# Side-chain changes in a minibinder against FliJ

The site on the flagellar protein FliJ from Xanthomonadales poses a problem of mixed chemistry. Its mostly helical surface sets leucine, methionine and tyrosine side chains among arginines, aspartates and histidines. A binder has to cover the greasy parts while giving the neighbouring polar groups either partners or access to water.

Target: MNTERTVNSLSRLVELRERDVDRLTSELASQQAVRVRYVNNLERMEHLLATAAASDMGCPVLSSNSAHYKASLIDLISHHRRDLACHDADIEVSRQALITAALKHRSLGHVLQNKRHALHQQQHTREQKQQDQLATQAWSRARLHAHGIHYPANGSTS

Starting design, a 93-residue minibinder: SKAAEAEAKEAERNRKKLLDMLARRLRKLTDEEWDEFERLFLAARRRLNIAEMNRIIAEFIERMRAAGDDGDDDESDARAFKAFMELLREALA

This is the structural model for those sequences.
Amino acid sequence: MNTERTVNSLSRLVELRERDVDRLTSELASQQAVRVRYVNNLERMEHLLATAAASDMGCPVLSSNSAHYKASLIDLISHHRRDLACHDADIEVSRQALITAALKHRSLGHVLQNKRHALHQQQHTREQKQQDQLATQAWSRARLHAHGIHYPANGSTS
Amino acid sequence: SKAAEAEAKEAERNRKKLLDMLARRLRKLTDEEWDEFERLFLAARRRLNIAEMNRIIAEFIERMRAAGDDGDDDESDARAFKAFMELLREALA
Repeated sequence: MNTERTVNSLSRLVELRERDVDRLTSELASQQAVRVRYVNNLERMEHLLATAAASDMGCPVLSSNSAHYKASLIDLISHHRRDLACHDADIEVSRQALITAALKHRSLGHVLQNKRHALHQQQHTREQKQQDQLATQAWSRARLHAHGIHYPANGSTS
Repeated sequence: SKAAEAEAKEAERNRKKLLDMLARRLRKLTDEEWDEFERLFLAARRRLNIAEMNRIIAEFIERMRAAGDDGDDDESDARAFKAFMELLREALA
């Protein structure tokens, strides 16, 4: 089993998932800025409709023109409201995609962290075995020295 | 009459083309462009009768067709909006 190769591959995949989250976050922010423009435009068009209606008061000569211009403005408002509704549906799709990407990124991050912990434990076990072997060799030399062969004692006080 | 009915149908078709362009373009106007659009809309409503407005819209449609600017991409809409505003300003001068 090649645990180090697995950790490297998972690290690259976690980075790709993070980039997906970042991209989707930026797209959602852009979509919400566009939504603000739709709302502001609707407010301006509604105000224009109200201003035109107020201008009609007391002027019957303008009533035929007023109906035509009013119908055109109502058509624009209706078109804009429909586009806003479609845009809100797109925002919801983007929000769900971001949630899914964020969950995948978090889940994979936990897997990577577990694999890194296992690698560190594996390395620590190898280092402990190596130090035990060195201590055993020093102890053997100490016993030979104590019997006149100059093998130092494998002593420690703790 | 048949001639008056055909003329009214063409004027309605031209009006719908203009409104489709405006619906796409108005999302991208600056506040200054919106102020100008509102000013010209109110002035046109006050000073131009239906026949005069239909003639202006028909001229706008023909200019866009002749210039090859009758696409629906952002740059075509920006040029079309500017051209329509100019026609309104000329008519109201």

All structures and binding effects here are computed, and none is measured. Each candidate is built on the best design so far, called the incumbent, and compared with it. Changes always refer to binder residues.

## W34D

The predicted effect of W34D on binding, judged against the incumbent, is a large reduction. In the binder's second helix, W34 lies against target N41, R44 and M45 and hydrogen-bonds to N41. The candidate has no reliable bound structure. Aspartate might seem a match for the arginine, but it probably cannot replace the broad surface of the indole ring.

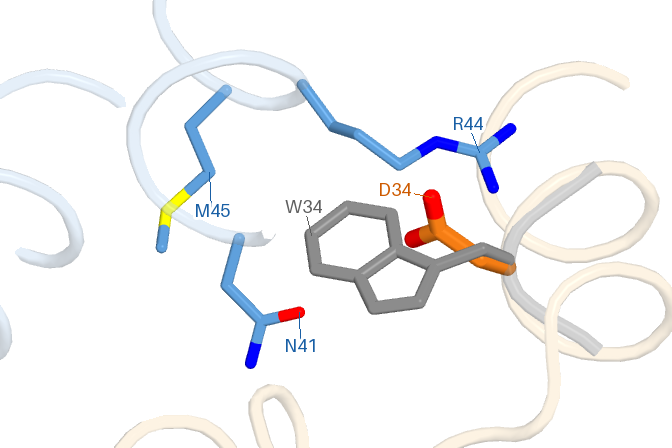
W34D overlaid on the earlier pose, with the old side chain gray, the new one orange and target N41, R44 and M45 blue. These views use one predicted model apiece and draw its polar contacts as dashes; the text counts only contacts that most of the models share.

## A23I/A44D

Here A23I/A44D sharply lowers predicted binding. Binder A23, in the first helix, touches target H79, while A44, in the second, rests against target Y69 and hydrogen-bonds to it through the backbone. The candidate cannot be placed with confidence. Either added bulk at 23 or a charge beside the tyrosine ring could be responsible.

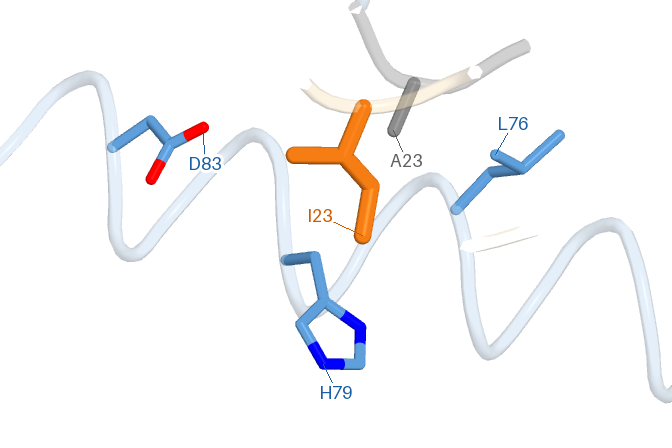
A23I with target L76, H79 and D83.

## L19W

In this binder, L19W greatly reduces modelled binding. L19 reaches from the first helix to target S72 and L76, and with tryptophan there, no dependable complex emerges. Both side chains are hydrophobic, so the likely difficulty is fitting a large, rigid ring into the leucine's space.

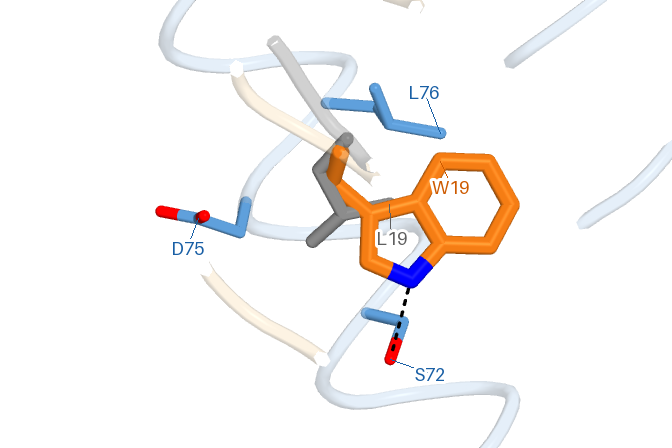
L19W with target S72, D75 and L76.

## R15Q/L48S

The computed effect of R15Q/L48S is a steep drop in binding. R15, in the binder's first helix, hydrogen-bonds to target S72 and forms a salt bridge with D75. Binder L48, in a loop, makes backbone hydrogen bonds to target N65 and Y69. The candidate's placement is uncertain. Glutamine gives up the charge and serine may loosen the loop, but their effects cannot be separated.

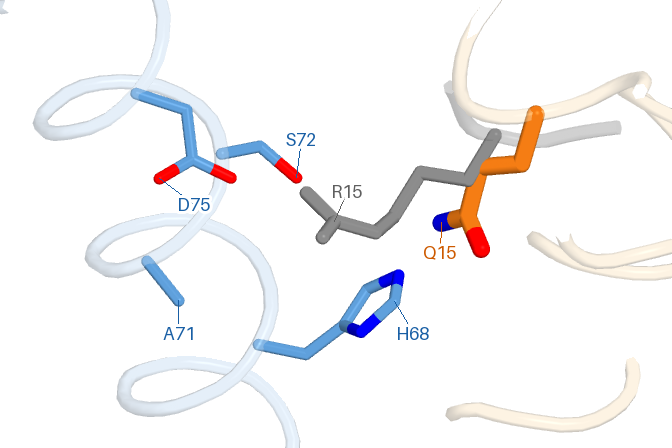
R15Q overlaid on the earlier pose, with target H68, A71, S72 and D75.

## A23S/F41K

Here A23S/F41K lowers expected binding by a wide margin. Binder A23 meets target H79, and F41, in the second helix, nestles among target L48, Y69 and L73. No trustworthy arrangement is found for the candidate. Burying a lysine in that greasy patch is a plausible cause, although the serine may contribute.

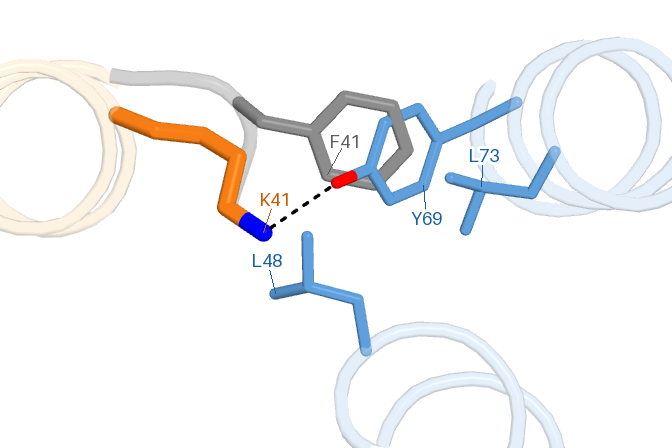
F41K with target L48, Y69 and L73.

## L26V/R27Q/W34L

In this binder, L26V/R27Q/W34L strongly reduces predicted binding. In the incumbent's first helix, L26 touches target L76 and makes a backbone hydrogen bond to N41, while R27 leans on and hydrogen-bonds to target Y38. All three replacements are smaller, and leucine lacks the hydrogen-bond donor of W34. The candidate has no convincing docked position, and no single change can be blamed.

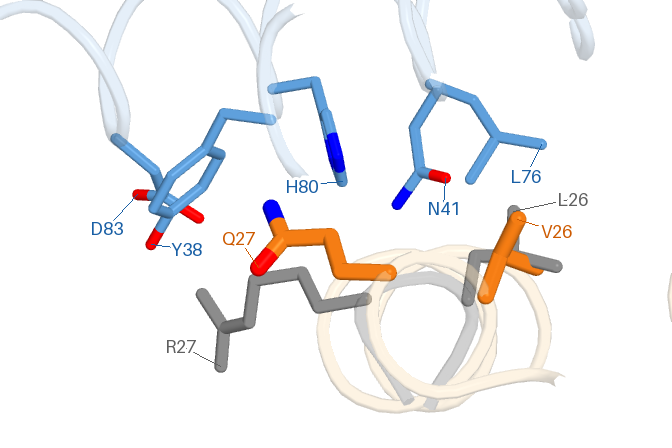
R27Q and L26V overlaid on the earlier pose, with target Y38, N41, L76, H80 and D83.

## R27M/K28R

The predicted effect of R27M/K28R on binding is an improvement. Binder M27 gives up the arginine's hydrogen bond to target Y38 but keeps touching the ring, adds contact with target R37 and H80, and gains a backbone hydrogen bond to R37. A flexible, uncharged chain may sit more comfortably beside the target's arginine. Position 28 makes no lasting contact with either side chain, though neither change is tested alone. The pair enters the incumbent.

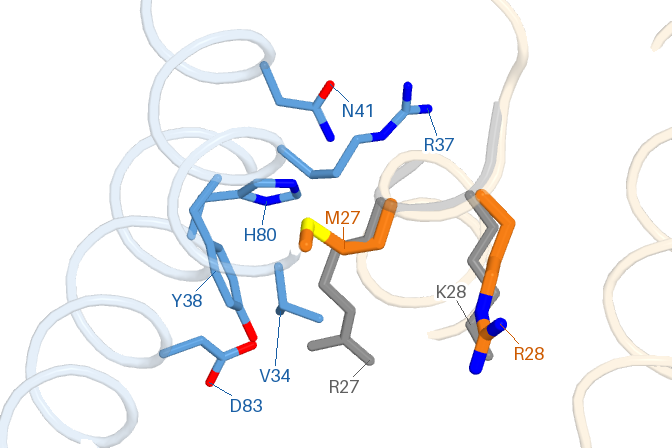
R27M and K28R with target V34, R37, Y38, N41, H80 and D83.

## L29S

Here L29S lowers modelled binding. This binder loop residue only grazes target R37 as leucine, and R37 and N41 as serine. Elsewhere, binder L26, M27 and L42 lose contact with target L76, R37 and A52 respectively, although M27 reaches target D83 and binder R45 gains a hydrogen bond to S66. The leucine may help hold the flanking helices in position. The incumbent keeps it.

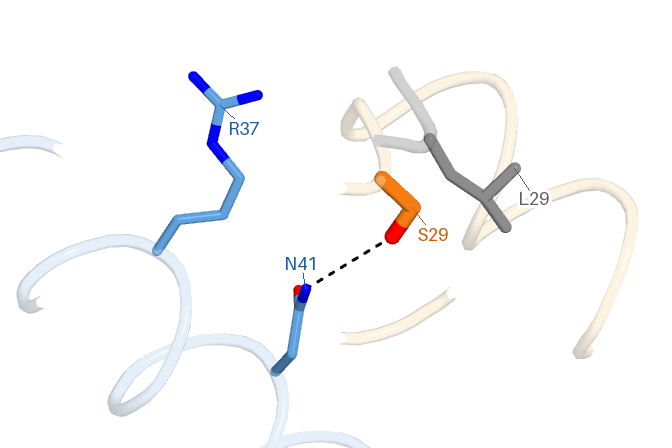
L29S with target R37 and N41.

## R45Y

In this binder, R45Y does not appreciably alter predicted binding. From the second helix, both side chains cover target A52, S66 and Y69. The salt bridge to target D56 becomes a hydrogen bond, a backbone bond to N65 goes, and a bond to the backbone of A52 appears. Binder R46 also gains a hydrogen bond to target S55. These exchanges appear to balance, and the incumbent retains arginine.

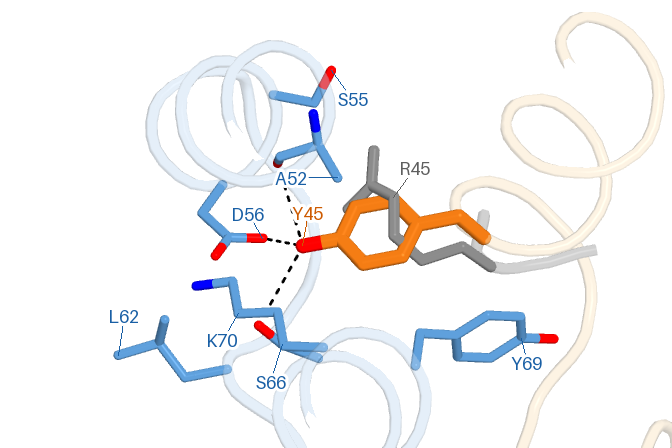
R45Y with target A52, S55, D56, L62, S66, Y69 and K70.

## L26Y/R45N

The computed effect of L26Y/R45N on binding is a large reduction. Binder Y26 keeps contact with target L76 and H80, adds M45, and trades the backbone hydrogen bond to N41 for a bond to H80. Binder N45 still touches target S66 and Y69 but loses A52, D56 and N65.

Binder F37 gains contact with target L48, but the salt bridge from binder R15 to D75 and the packing of binder A44 against Y69 disappear. Asparagine may be too short, or tyrosine may push the helices out of position.

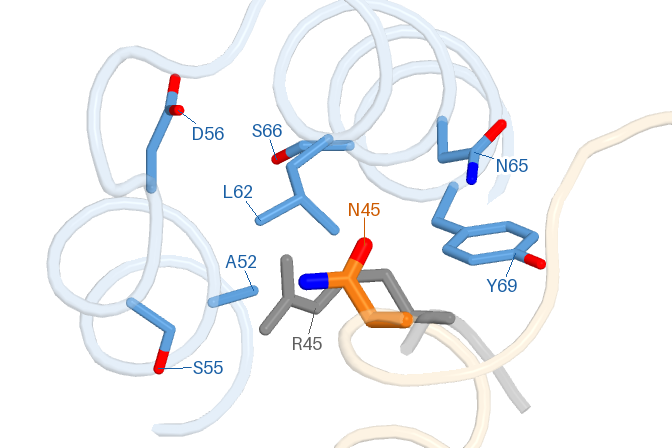
R45N with target A52, S55, D56, L62, N65, S66 and Y69.

## L26E/L42I/R46Q

Here L26E/L42I/R46Q severely lowers expected binding. In the incumbent, L26 lies against target L76 and H80, while in the second helix L42 meets target L48, T51 and A52, and R46 touches L62. The candidate yields no credible complex. A carboxylate beside L76 could be costly, as could isoleucine's branching close to the backbone, but the cause is unresolved.

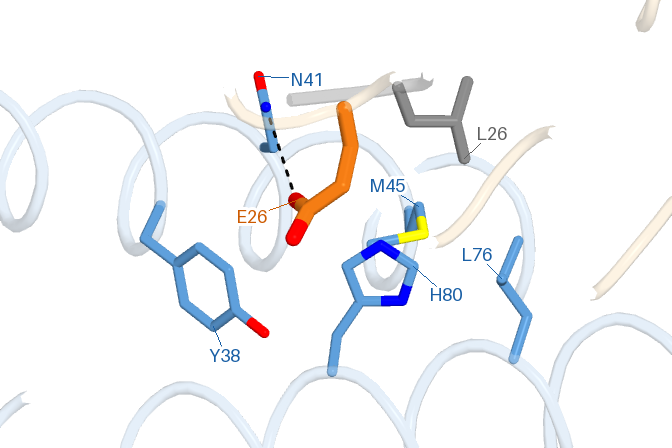
L26E with target Y38, N41, M45, L76 and H80.

## I50K

In this binder, I50K boosts predicted binding. Position 50, in the third helix, touches target H68 before and after, so the contacts do not explain the gain. Lysine may suit a partly exposed spot, offering its carbon chain to the histidine and its charge to water. K50 is carried forward.

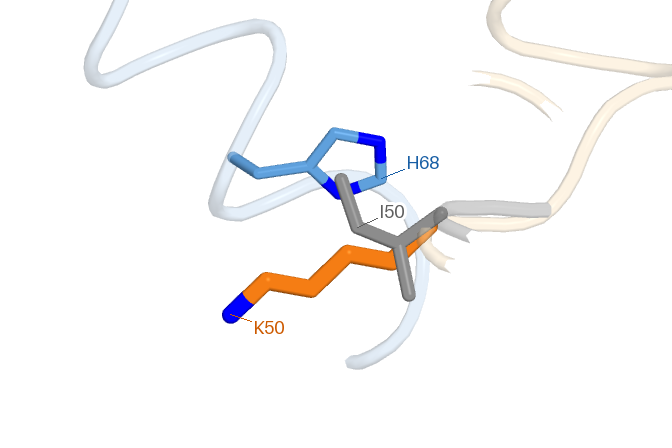
I50K with target H68.

## D31E

The modelled effect of D31E on binding is about neutral. Both acids form a salt bridge from the binder's second helix to target R44, suggesting that either length serves. Binder R45 picks up contact with target L62 without evident benefit, and D31 stays.

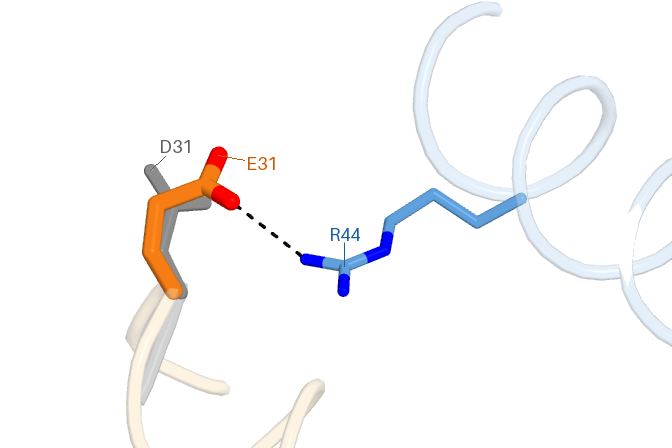
D31E with target R44.

## R47K

Here R47K keeps predicted binding roughly steady. Neither side chain at this second-helix position engages the target consistently, and the positive charge is preserved, so little effect is unsurprising. The incumbent is unchanged.

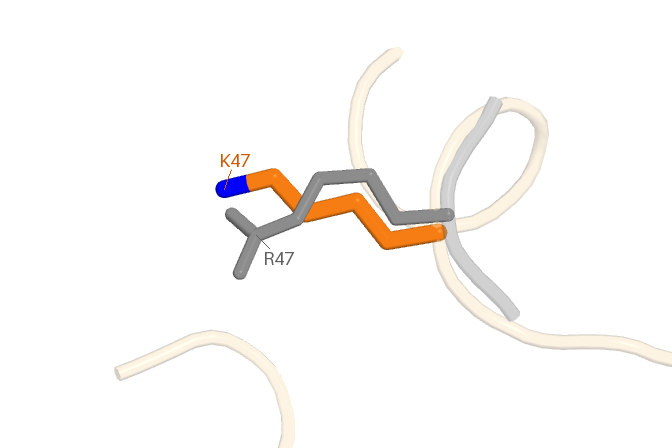
R47K, with no target residue close enough to be drawn.

## A23N/L26A/N49P

In this binder, A23N/L26A/N49P boosts computed binding. Binder N23 exchanges the alanine's contact with target H79 for hydrogen bonds to H80 and D83, a good chemical match for an amide. Binder A26 preserves the backbone hydrogen bond to target N41, the only steady contact L26 makes in the current incumbent. Binder loop residue 49, which skims target N65, H68 and Y69, brushes only N65 as proline and may stiffen the turn. Binder L19 loses contact with target L76. The gain belongs to the combination, and all three changes are kept.

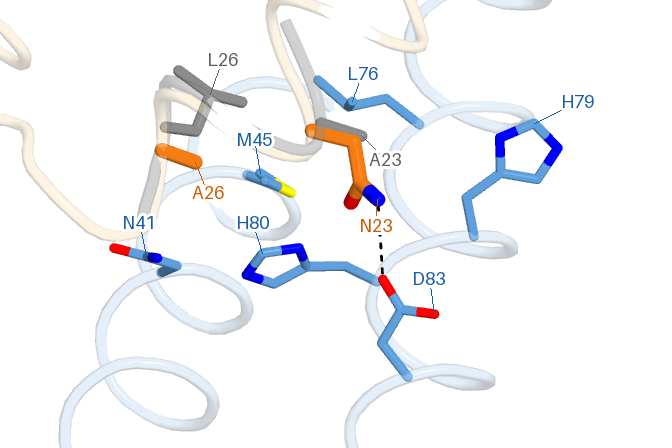
L26A and A23N with target N41, M45, L76, H79, H80 and D83.

## The final design and what the target wants

The best design combines A23N/L26A/R27M/K28R/N49P/I50K. Its interface is modelled with confidence, and its predicted binding is far better than that of the start.

Final sequence: SKAAEAEAKEAERNRKKLLDMLNRRAMRLTDEEWDEFERLFLAARRRLPKAEMNRIIAEFIERMRAAGDDGDDDESDARAFKAFMELLREALA

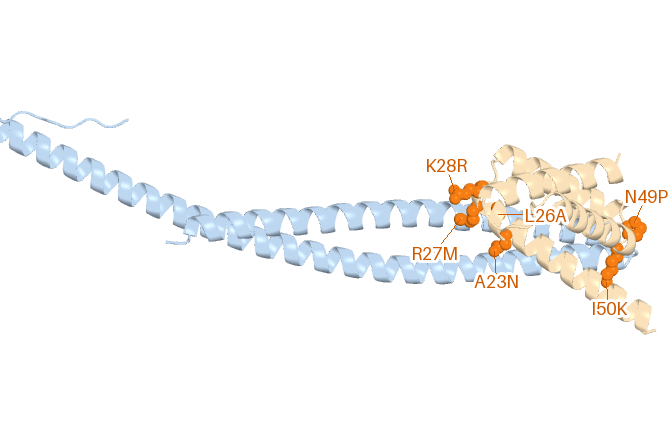
The whole final complex, with the target pale blue, the binder pale orange and side chains that differ from the start as orange spheres.

The predictions favor a hydrophobic centre on the binder's second helix: W34 against target N41, R44 and M45, F41 against L48, Y69 and L73, and L42 against L48, T51 and A52. Binder A44, L48 and M53 also meet target Y69. Around this centre, charges are matched, with binder D31, D35 and E38 facing target R44, and binder R15 facing D75. Position 31 accepts either acid, and 45 accepts arginine or tyrosine, both long enough to reach target D56.

They also favor lysine at binder position 50 and, within the combinations tried, an amide at 23, a small residue at 26, methionine at 27 and proline at 49. The clearest things to avoid are aspartate at 34, tryptophan at 19 and serine at 29. Charges at binder positions 26, 41 and 44 and shorter side chains at 15 and 45 are also suspect, though each is seen only alongside other changes.